The binder covers a surface of the target made up of an N-terminal strand, nearby loops and parts of two helical segments. The target is a type II toxin-antitoxin mRNA interferase toxin of the RelE/StbE family from Candidatus Peregrinibacteria, or possibly one domain of it, and the binder is a 121-residue nanobody (VHH). All structures and binding effects described here are computed, not measured.

Target sequence: MRIRIINTLPKFDKNWDSLSKESQTRAFKTIELFRVNPLHPSLRLHRLHGHLKKYWSISVDLHIRIILRFEGDTAHFFSIGTHALYKKK

Starting nanobody: EVQLVESGGGTVQPGGSLRLSCEVSGTSKKALRTGWDRQAPGKQRELVATITSDDETFYADSVKGRFAISRDKDKNTVYLEMNNLKPEDTAVYYCDVQTPNGRSGGFEFSWGQGTQVTVSS

Backbone model:
């Protein structure tokens, strides 16, 4: 599976702008890996639980994750940040 | 529509060098990032090198110190100089570009058809 389009939502854009440059660099590399191979082991792609079950998580590092949803070859990025950020939806 | 044309692939002996080129056309949007990925037979596609609009570069560990990515902003062209090539570098190399997704927040990614690099004795 190969992702052709990543749409970012306003919350993701705000989260991104608040990241340090170092975190943005790591997140950029994570997005590169995701685009090339969403199933890359380092991403730890997994589905969320409960009312968030339509959402998936990938890991940027030990603390930062991206919350997303798939739609064909499009991925929608909803948030980036620590675990507490994506619980709010 | 964004179009990418890779060139410069071929067959070389171990230790040899090649320079790949990728010309990006079909868009007025400024590329946020360009780069190269590759896929060897029976393997997953892997990231090789990227260069951002701020000229920051990133390399896979397997090519660091041997490969160099650069770009010519005036020609919308990105280059990959590959030195000290090894048999494990044999793959199809794809140029890719990330552009703004102007109607909604986000990015659009495009890939070329790829160029074959073969390193064999």
């Amino acid at each position: 599976m190969r992702i052709r389009i990543i749409n970012t939502l306003p919350k993701f854009d705000k989260n991104w702008d608040s990241l340090s440059k170092e975190s943005q660099t790591r997140a950029f590399k994570t997005i590169e890996l995701f685009r090339v191979n969403p199933l890359h082991p380092s991403l730890r792609l997994h589905r969320l639980h409960g009312h968030l079950k339509k959402y998936w998580s990938i890991s940027v590092d030990l603390h930062i994750r991206i919350i997303l949803r798939f739609e064909g070859d499009t991925a929608h990025f909803f948030s980036i940040g620590t675990h507490a950020l994506y619980k709010k939806k | 529509e964004v179009q990418l044309v890779e060139s410069g692939g071929g067959t070389v002996q171990p230790g040899g060098s090649l320079r790949l080129s990728c010309e990006v056309s079909g868009t007025s949007k400024k590329a946020l990032r360009t780069g190269w990925d590759r896929q060897a037979p029976g393997k997953q596609r892997e990231l090789v090198a990227t260069i951002t609009s701020d000229d920051e570069t990133f390399y896979a560990d397997s090519v660091k110190g041997r490969f160099a990515i650069s770009r010519d902003k005036d020609k919308n062209t990105v280059y990959l100089e590959m030195n000290n090539l090894k048999p494990e570098d044999t793959a199809v190399y794809y140029c890719d570009v990330q552009t703004p997704n102007g109607r909604s927040g986000g990015f659009e990614f495009s890939w070329g058809q790829g160029t074959q690099v073969t390193v064999s004795s």

Numbering runs sequentially along each chain and follows no antibody scheme. Each variant is built from, and compared with, the parent sequence, meaning the best design up to that point. The first parent has no reliably modelled position on the target.

## Variant 1: positions 52 and 106

Combining T to V at position 52 in CDR2 with G to I at position 106 in CDR3 is expected to reduce affinity. Both mutations add hydrophobic surface, but neither parent nor variant docks convincingly, so contacts cannot explain the result. Both are dropped.

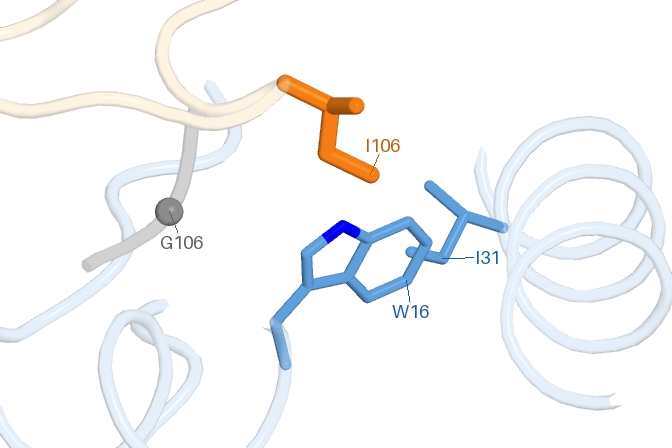
G to I at position 106 near target W16 and I31, with the parent overlaid on the variant's pose; in all close-ups the old side chain is gray, the new one orange and target residues blue. In every panel, a dashed line is a polar contact in that particular model; some don't hold up in repeat predictions, and the text doesn't count them.

## Variant 2: positions 50 and 96

Predicted affinity decreases with T to I at position 50 in CDR2 and D to K at position 96 in CDR3. One mutation removes a hydroxyl and the other reverses a charge. Placement remains uncertain, neither effect can be separated, and the parent stays.

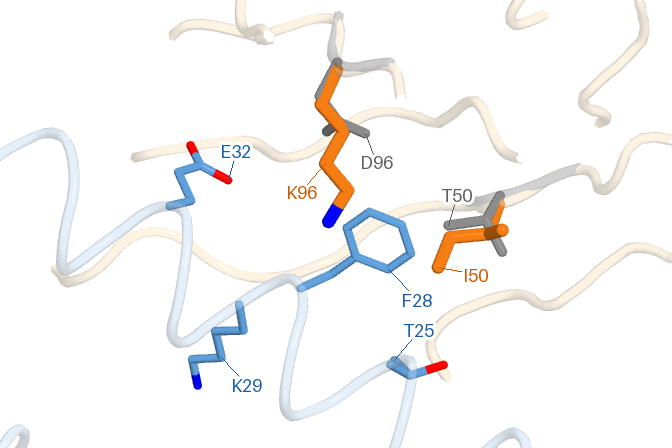
T to I at position 50 and D to K at position 96, with target T25, F28, K29 and E32 and the parent overlaid on the variant's pose.

## Variant 3: positions 33 and 58

R to S at position 33 in CDR1, together with F to L at position 58 in CDR2, is predicted to boost binding. A defined pose now emerges. Binder L58 rests against F28, K29 and E32 on a target helix, while S33 makes no consistent contact. Leucine may suit the aromatic ring and side-chain stems there, or removing the long arginine may allow a closer approach. Both mutations are carried forward, with neither credited alone.

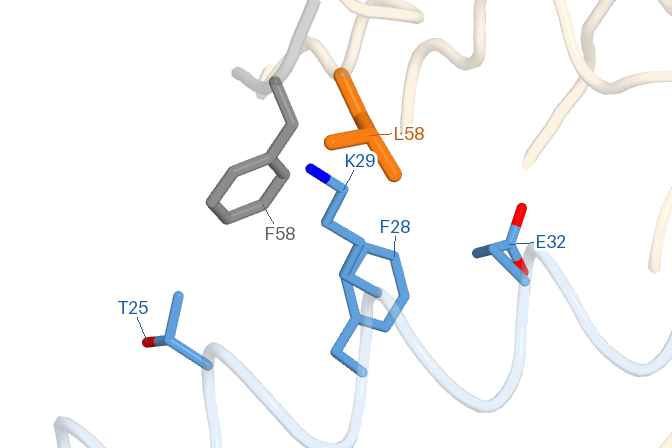
F to L at position 58, with target T25, F28, K29 and E32.

## Variant 4: positions 105 and 107

Two CDR3 mutations, G to N at position 105 and F to Y at position 107, are predicted to be tolerated, with essentially no change in affinity. Like the glycine, binder N105 only grazes target I6, N7 and T8, and the faint contact with D13 disappears. Binder Y107 keeps the backbone hydrogen bond to target I6 but no longer packs against it. The parent is retained.

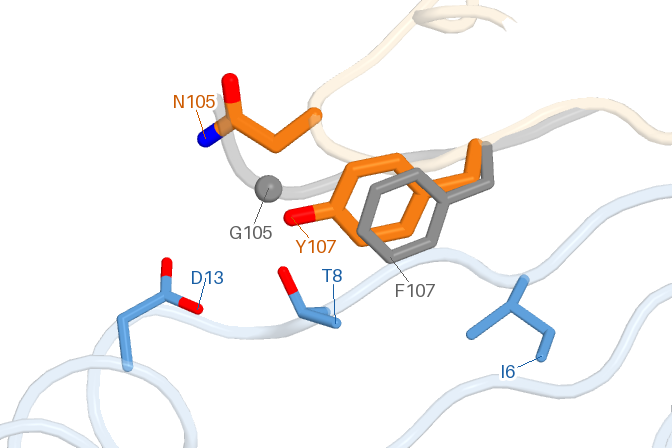
G to N at position 105 and F to Y at position 107, with target I6, T8 and D13.

## Variant 5: position 107

On its own, F to Y at position 107 leaves predicted affinity about the same. Here tyrosine preserves both the backbone hydrogen bond and the packing against target I6. The added hydroxyl appears to be accommodated without finding a partner, and the parent keeps F107.

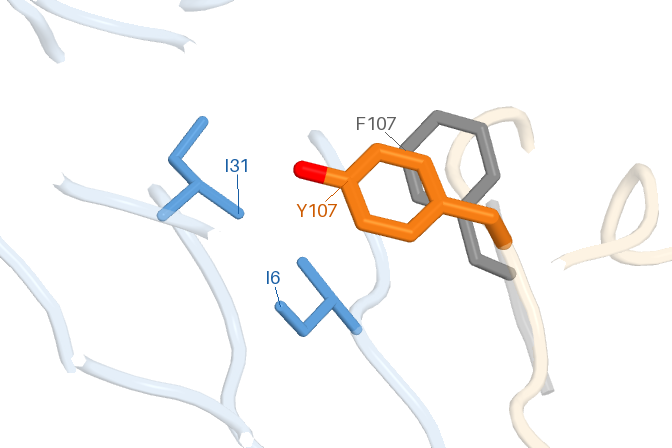
F to Y at position 107, with target I6 and I31.

## Variant 6: position 109

F to Y at position 109 in CDR3 is expected to enhance affinity. Either ring lies against target R4, I6 and R35, and the backbone hydrogen bond to target R4 persists. The unchanged contacts do not account for the gain, although a hydroxyl plausibly suits such charged surroundings. Y109 enters the parent sequence.

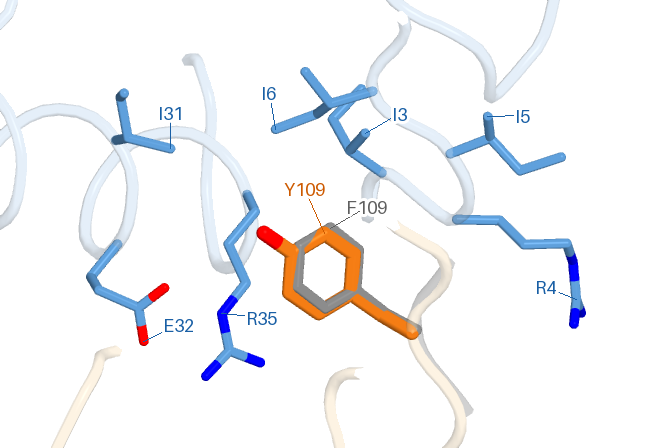
F to Y at position 109, with target residues including R4, I6, E32 and R35.

## Variant 7: position 109

Y to L at position 109 is predicted to be severely damaging. Tyrosine bonds through its backbone to target R4 and contacts R4, I6 and R35, whereas the leucine variant has no dependable pose. Since phenylalanine also supports docking, the likely requirement is a broad, flat ring that can span the isoleucine and the arginine side chains. Y109 stays.

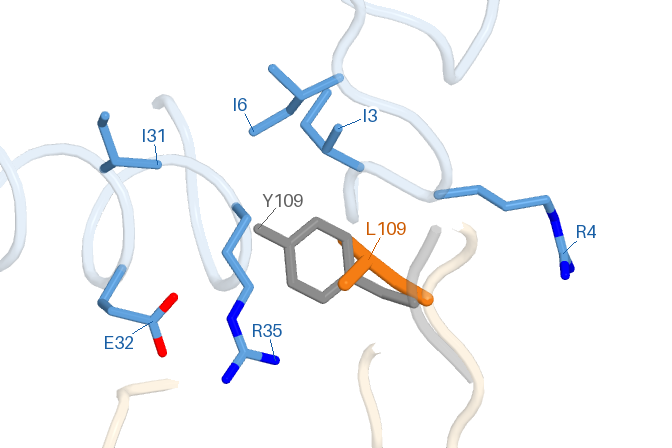
Y to L at position 109, overlaid on the parent's pose, with target residues including R4, I6 and R35.

## Variant 8: position 107

Predicted affinity decreases sharply with F to I at position 107. The backbone hydrogen bond to target I6 survives, but side-chain packing is lost. Elsewhere, binder Q98 gains a hydrogen bond to target E32, and binder D96 loses a salt bridge to target R2. Tyrosine's tolerance here suggests that aromatic shape matters more than hydrophobicity alone. The mutation is discarded.

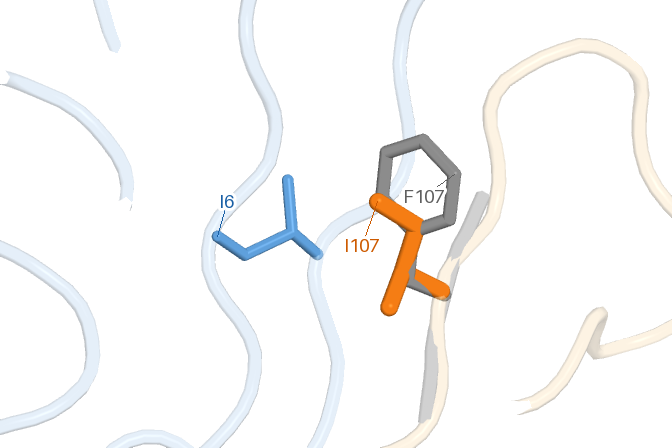
F to I at position 107, with target I6.

## Variant 9: position 33

S to Q at position 33 is predicted to be advantageous. Serine makes no lasting contact, whereas glutamine lies against target F28 and hydrogen-bonds to target E32. Its extra length probably brings the amide within reach of the carboxylate. The gain comes despite loss of the salt bridge between binder D96 and target R2, and Q33 is carried forward.

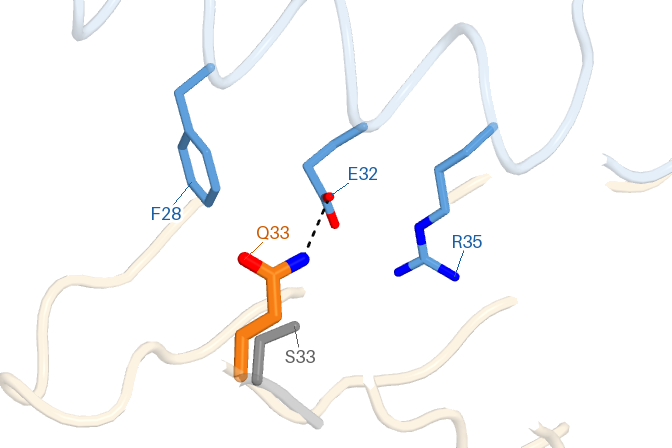
S to Q at position 33, with target F28, E32 and R35.

## Variant 10: position 96

D to Q at position 96 is predicted to diminish binding. In the current parent, D96 forms a salt bridge with target R35, which neutral glutamine replaces with simple packing. The binder's framework also shifts: D37 pairs with target R35, while D37, Q44 and L47 lose packing on target V36, N37 and L33, respectively. Added contacts from binder F107 and Y109 do not compensate. An acid seems preferred beside this basic patch, and D96 stays.

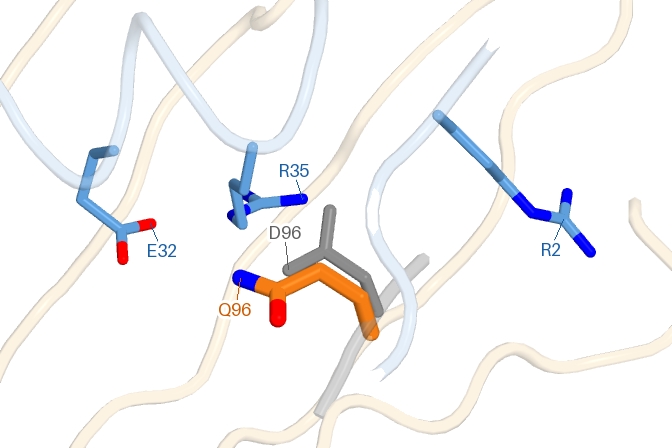
D to Q at position 96, with target R2, E32 and R35.

## Variant 11: positions 58 and 105

Pairing L to R at position 58 with G to H at position 105 is expected to reduce affinity. Binder R58 merely brushes target T25, F28 and K29, giving up leucine's packing, perhaps because K29 repels it. Binder H105 keeps the backbone hydrogen bond to target T8 and adds a hydrogen bond to D13. Binder L47 and T50 lose contacts with target L33 and E32, respectively. The two effects are not isolated, and neither mutation is kept.

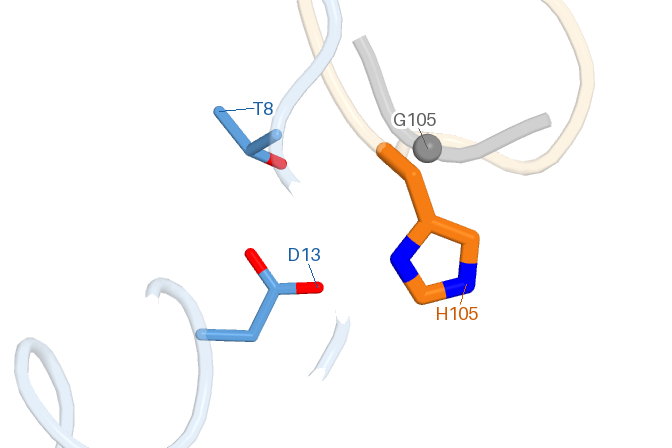
G to H at position 105, with target T8 and D13.

## Variant 12: positions 58 and 105

With L to M at position 58 and G to K at position 105, predicted affinity increases. Binder M58 retains packing on target K29 and E32, though not F28. Binder K105 hydrogen-bonds through its backbone to target T8 and lies against D13, whose negative charge may suit it. Binder N101 and S104 gain hydrogen bonds to the backbone of target I6 and T8, respectively, suggesting a better-seated CDR3.

The L47 and T50 contacts lost in variant 11 are lost here too, so they are unlikely to explain the difference. Both mutations join the parent, with the credit unresolved.

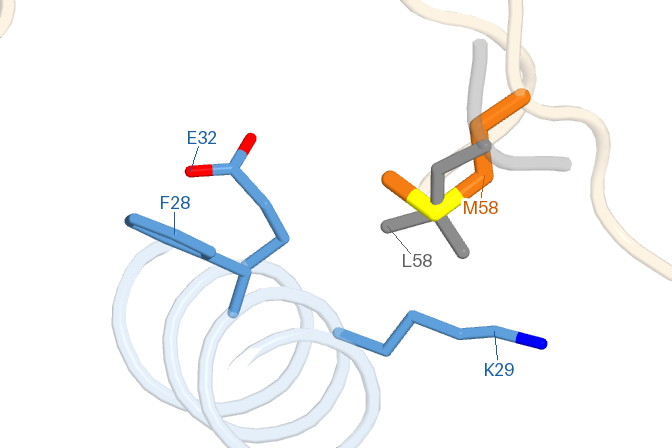
L to M at position 58, with target F28, K29 and E32.

## Variant 13: positions 101 and 104

In CDR3, N to L at position 101 plus S to G at position 104 is predicted to diminish binding substantially. Binder N101 hydrogen-bonds to target N7 and the I6 backbone, while S104 packs against N7 and T8 and bonds to the T8 backbone. Their replacements make only glancing contact, and binder K105 leaves target D13. Losing both polar side chains probably loosens the loop, despite a new salt bridge from binder E108 to target R4. The parent stays.

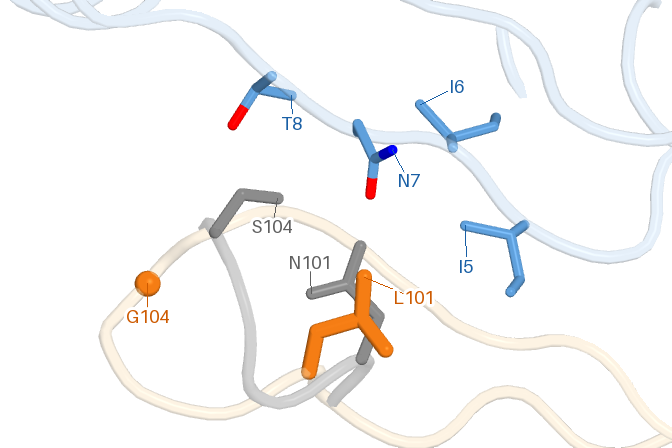
N to L at position 101 and S to G at position 104, with target I5, I6, N7 and T8.

## Variant 14: position 101

N to Q at position 101 is expected to reduce affinity. The longer amide still bonds to target N7 but misses the I6 backbone, and binder S104 loses its bond to the T8 backbone. New contacts, including a salt bridge from binder K105 to target D17, do not offset this. Asparagine's shorter reach appears to fit the strand better, and it is retained.

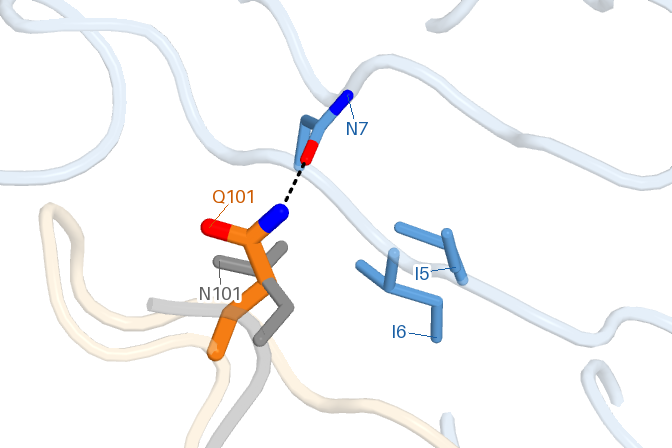
N to Q at position 101, with target I5, I6 and N7.

## Variant 15: positions 101 and 105

N to F at position 101 with K to N at position 105 leaves predicted binding roughly unchanged. Binder F101 trades asparagine's hydrogen bonds for packing on target I5 and N7. Binder N105 bonds to target D13 and contacts W16, in place of lysine's T8 bond and D13 packing. Binder S104 lets go of target T8, while F107 and E108 gain packing on target F28 and I5, respectively. These gains may balance the lost bonds, so a polar residue at 101 is not indispensable. The parent is kept.

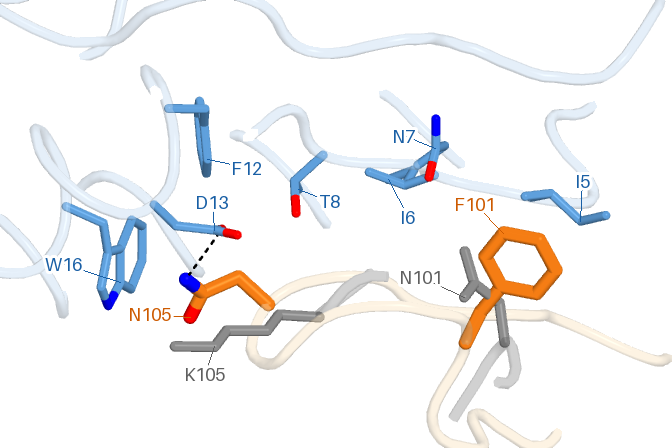
N to F at position 101 and K to N at position 105, with target residues including I5, N7, D13 and W16.

## Variant 16: position 50

T to S at position 50 is predicted to be damaging. Threonine only skims target E32 and R35, serine makes no stable contact, and binder S104 loses its packing on target T8. These small changes explain little, although threonine's methyl group may help support the binding face. T50 stays.

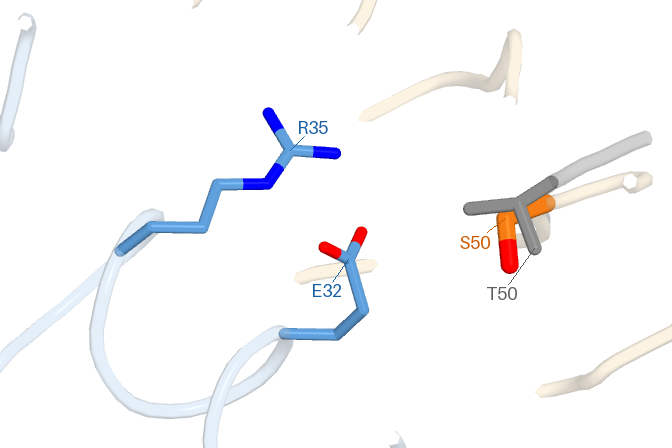
T to S at position 50, with target E32 and R35.

## Final design and target preferences

Variant 12 is the best design, with a confidently modelled interface and much higher predicted affinity than the start. It carries R to Q at position 33, F to M at position 58, G to K at position 105 and F to Y at position 109.

Final nanobody: EVQLVESGGGTVQPGGSLRLSCEVSGTSKKALQTGWDRQAPGKQRELVATITSDDETMYADSVKGRFAISRDKDKNTVYLEMNNLKPEDTAVYYCDVQTPNGRSKGFEYSWGQGTQVTVSS

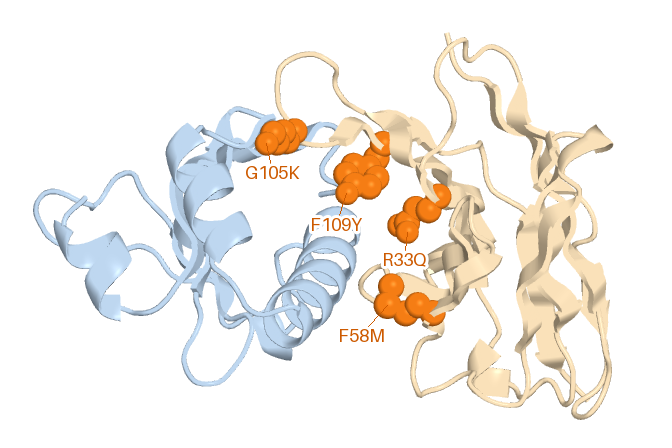
The final complex, with the target pale blue, the binder pale orange and side chains that differ from the start as orange spheres.

The predictions favor a CDR3 that runs along the target's N-terminal segment, with binder positions 107 and 109 bonding backbone to backbone with target I6 and R4. Both positions favor aromatic residues: F or Y at 107, and preferably Y at 109, which in the final model also hydrogen-bonds to target E32. Binder N101 and S104 secure target I6 to T8 with short polar side chains, and K105 sits by target D13, although F101 with N105 is a comparable alternative.

Along the target helix, the models favor glutamine at binder position 33 to reach E32, a flexible hydrophobic residue at 58 against K29 and E32, an acid at 96 opposite R35, and threonine at 50. Framework residues D37, Q44, R45, L47 and W111, none of them varied, complete the interface around target R2, R4, V36 and N37.

The predictions argue most strongly against branched aliphatic residues at binder positions 107 and 109, and against removing the polar groups at 101 and 104 together. They also disfavor glutamine at 96 or 101, serine at 50, and arginine at 58 paired with histidine at 105.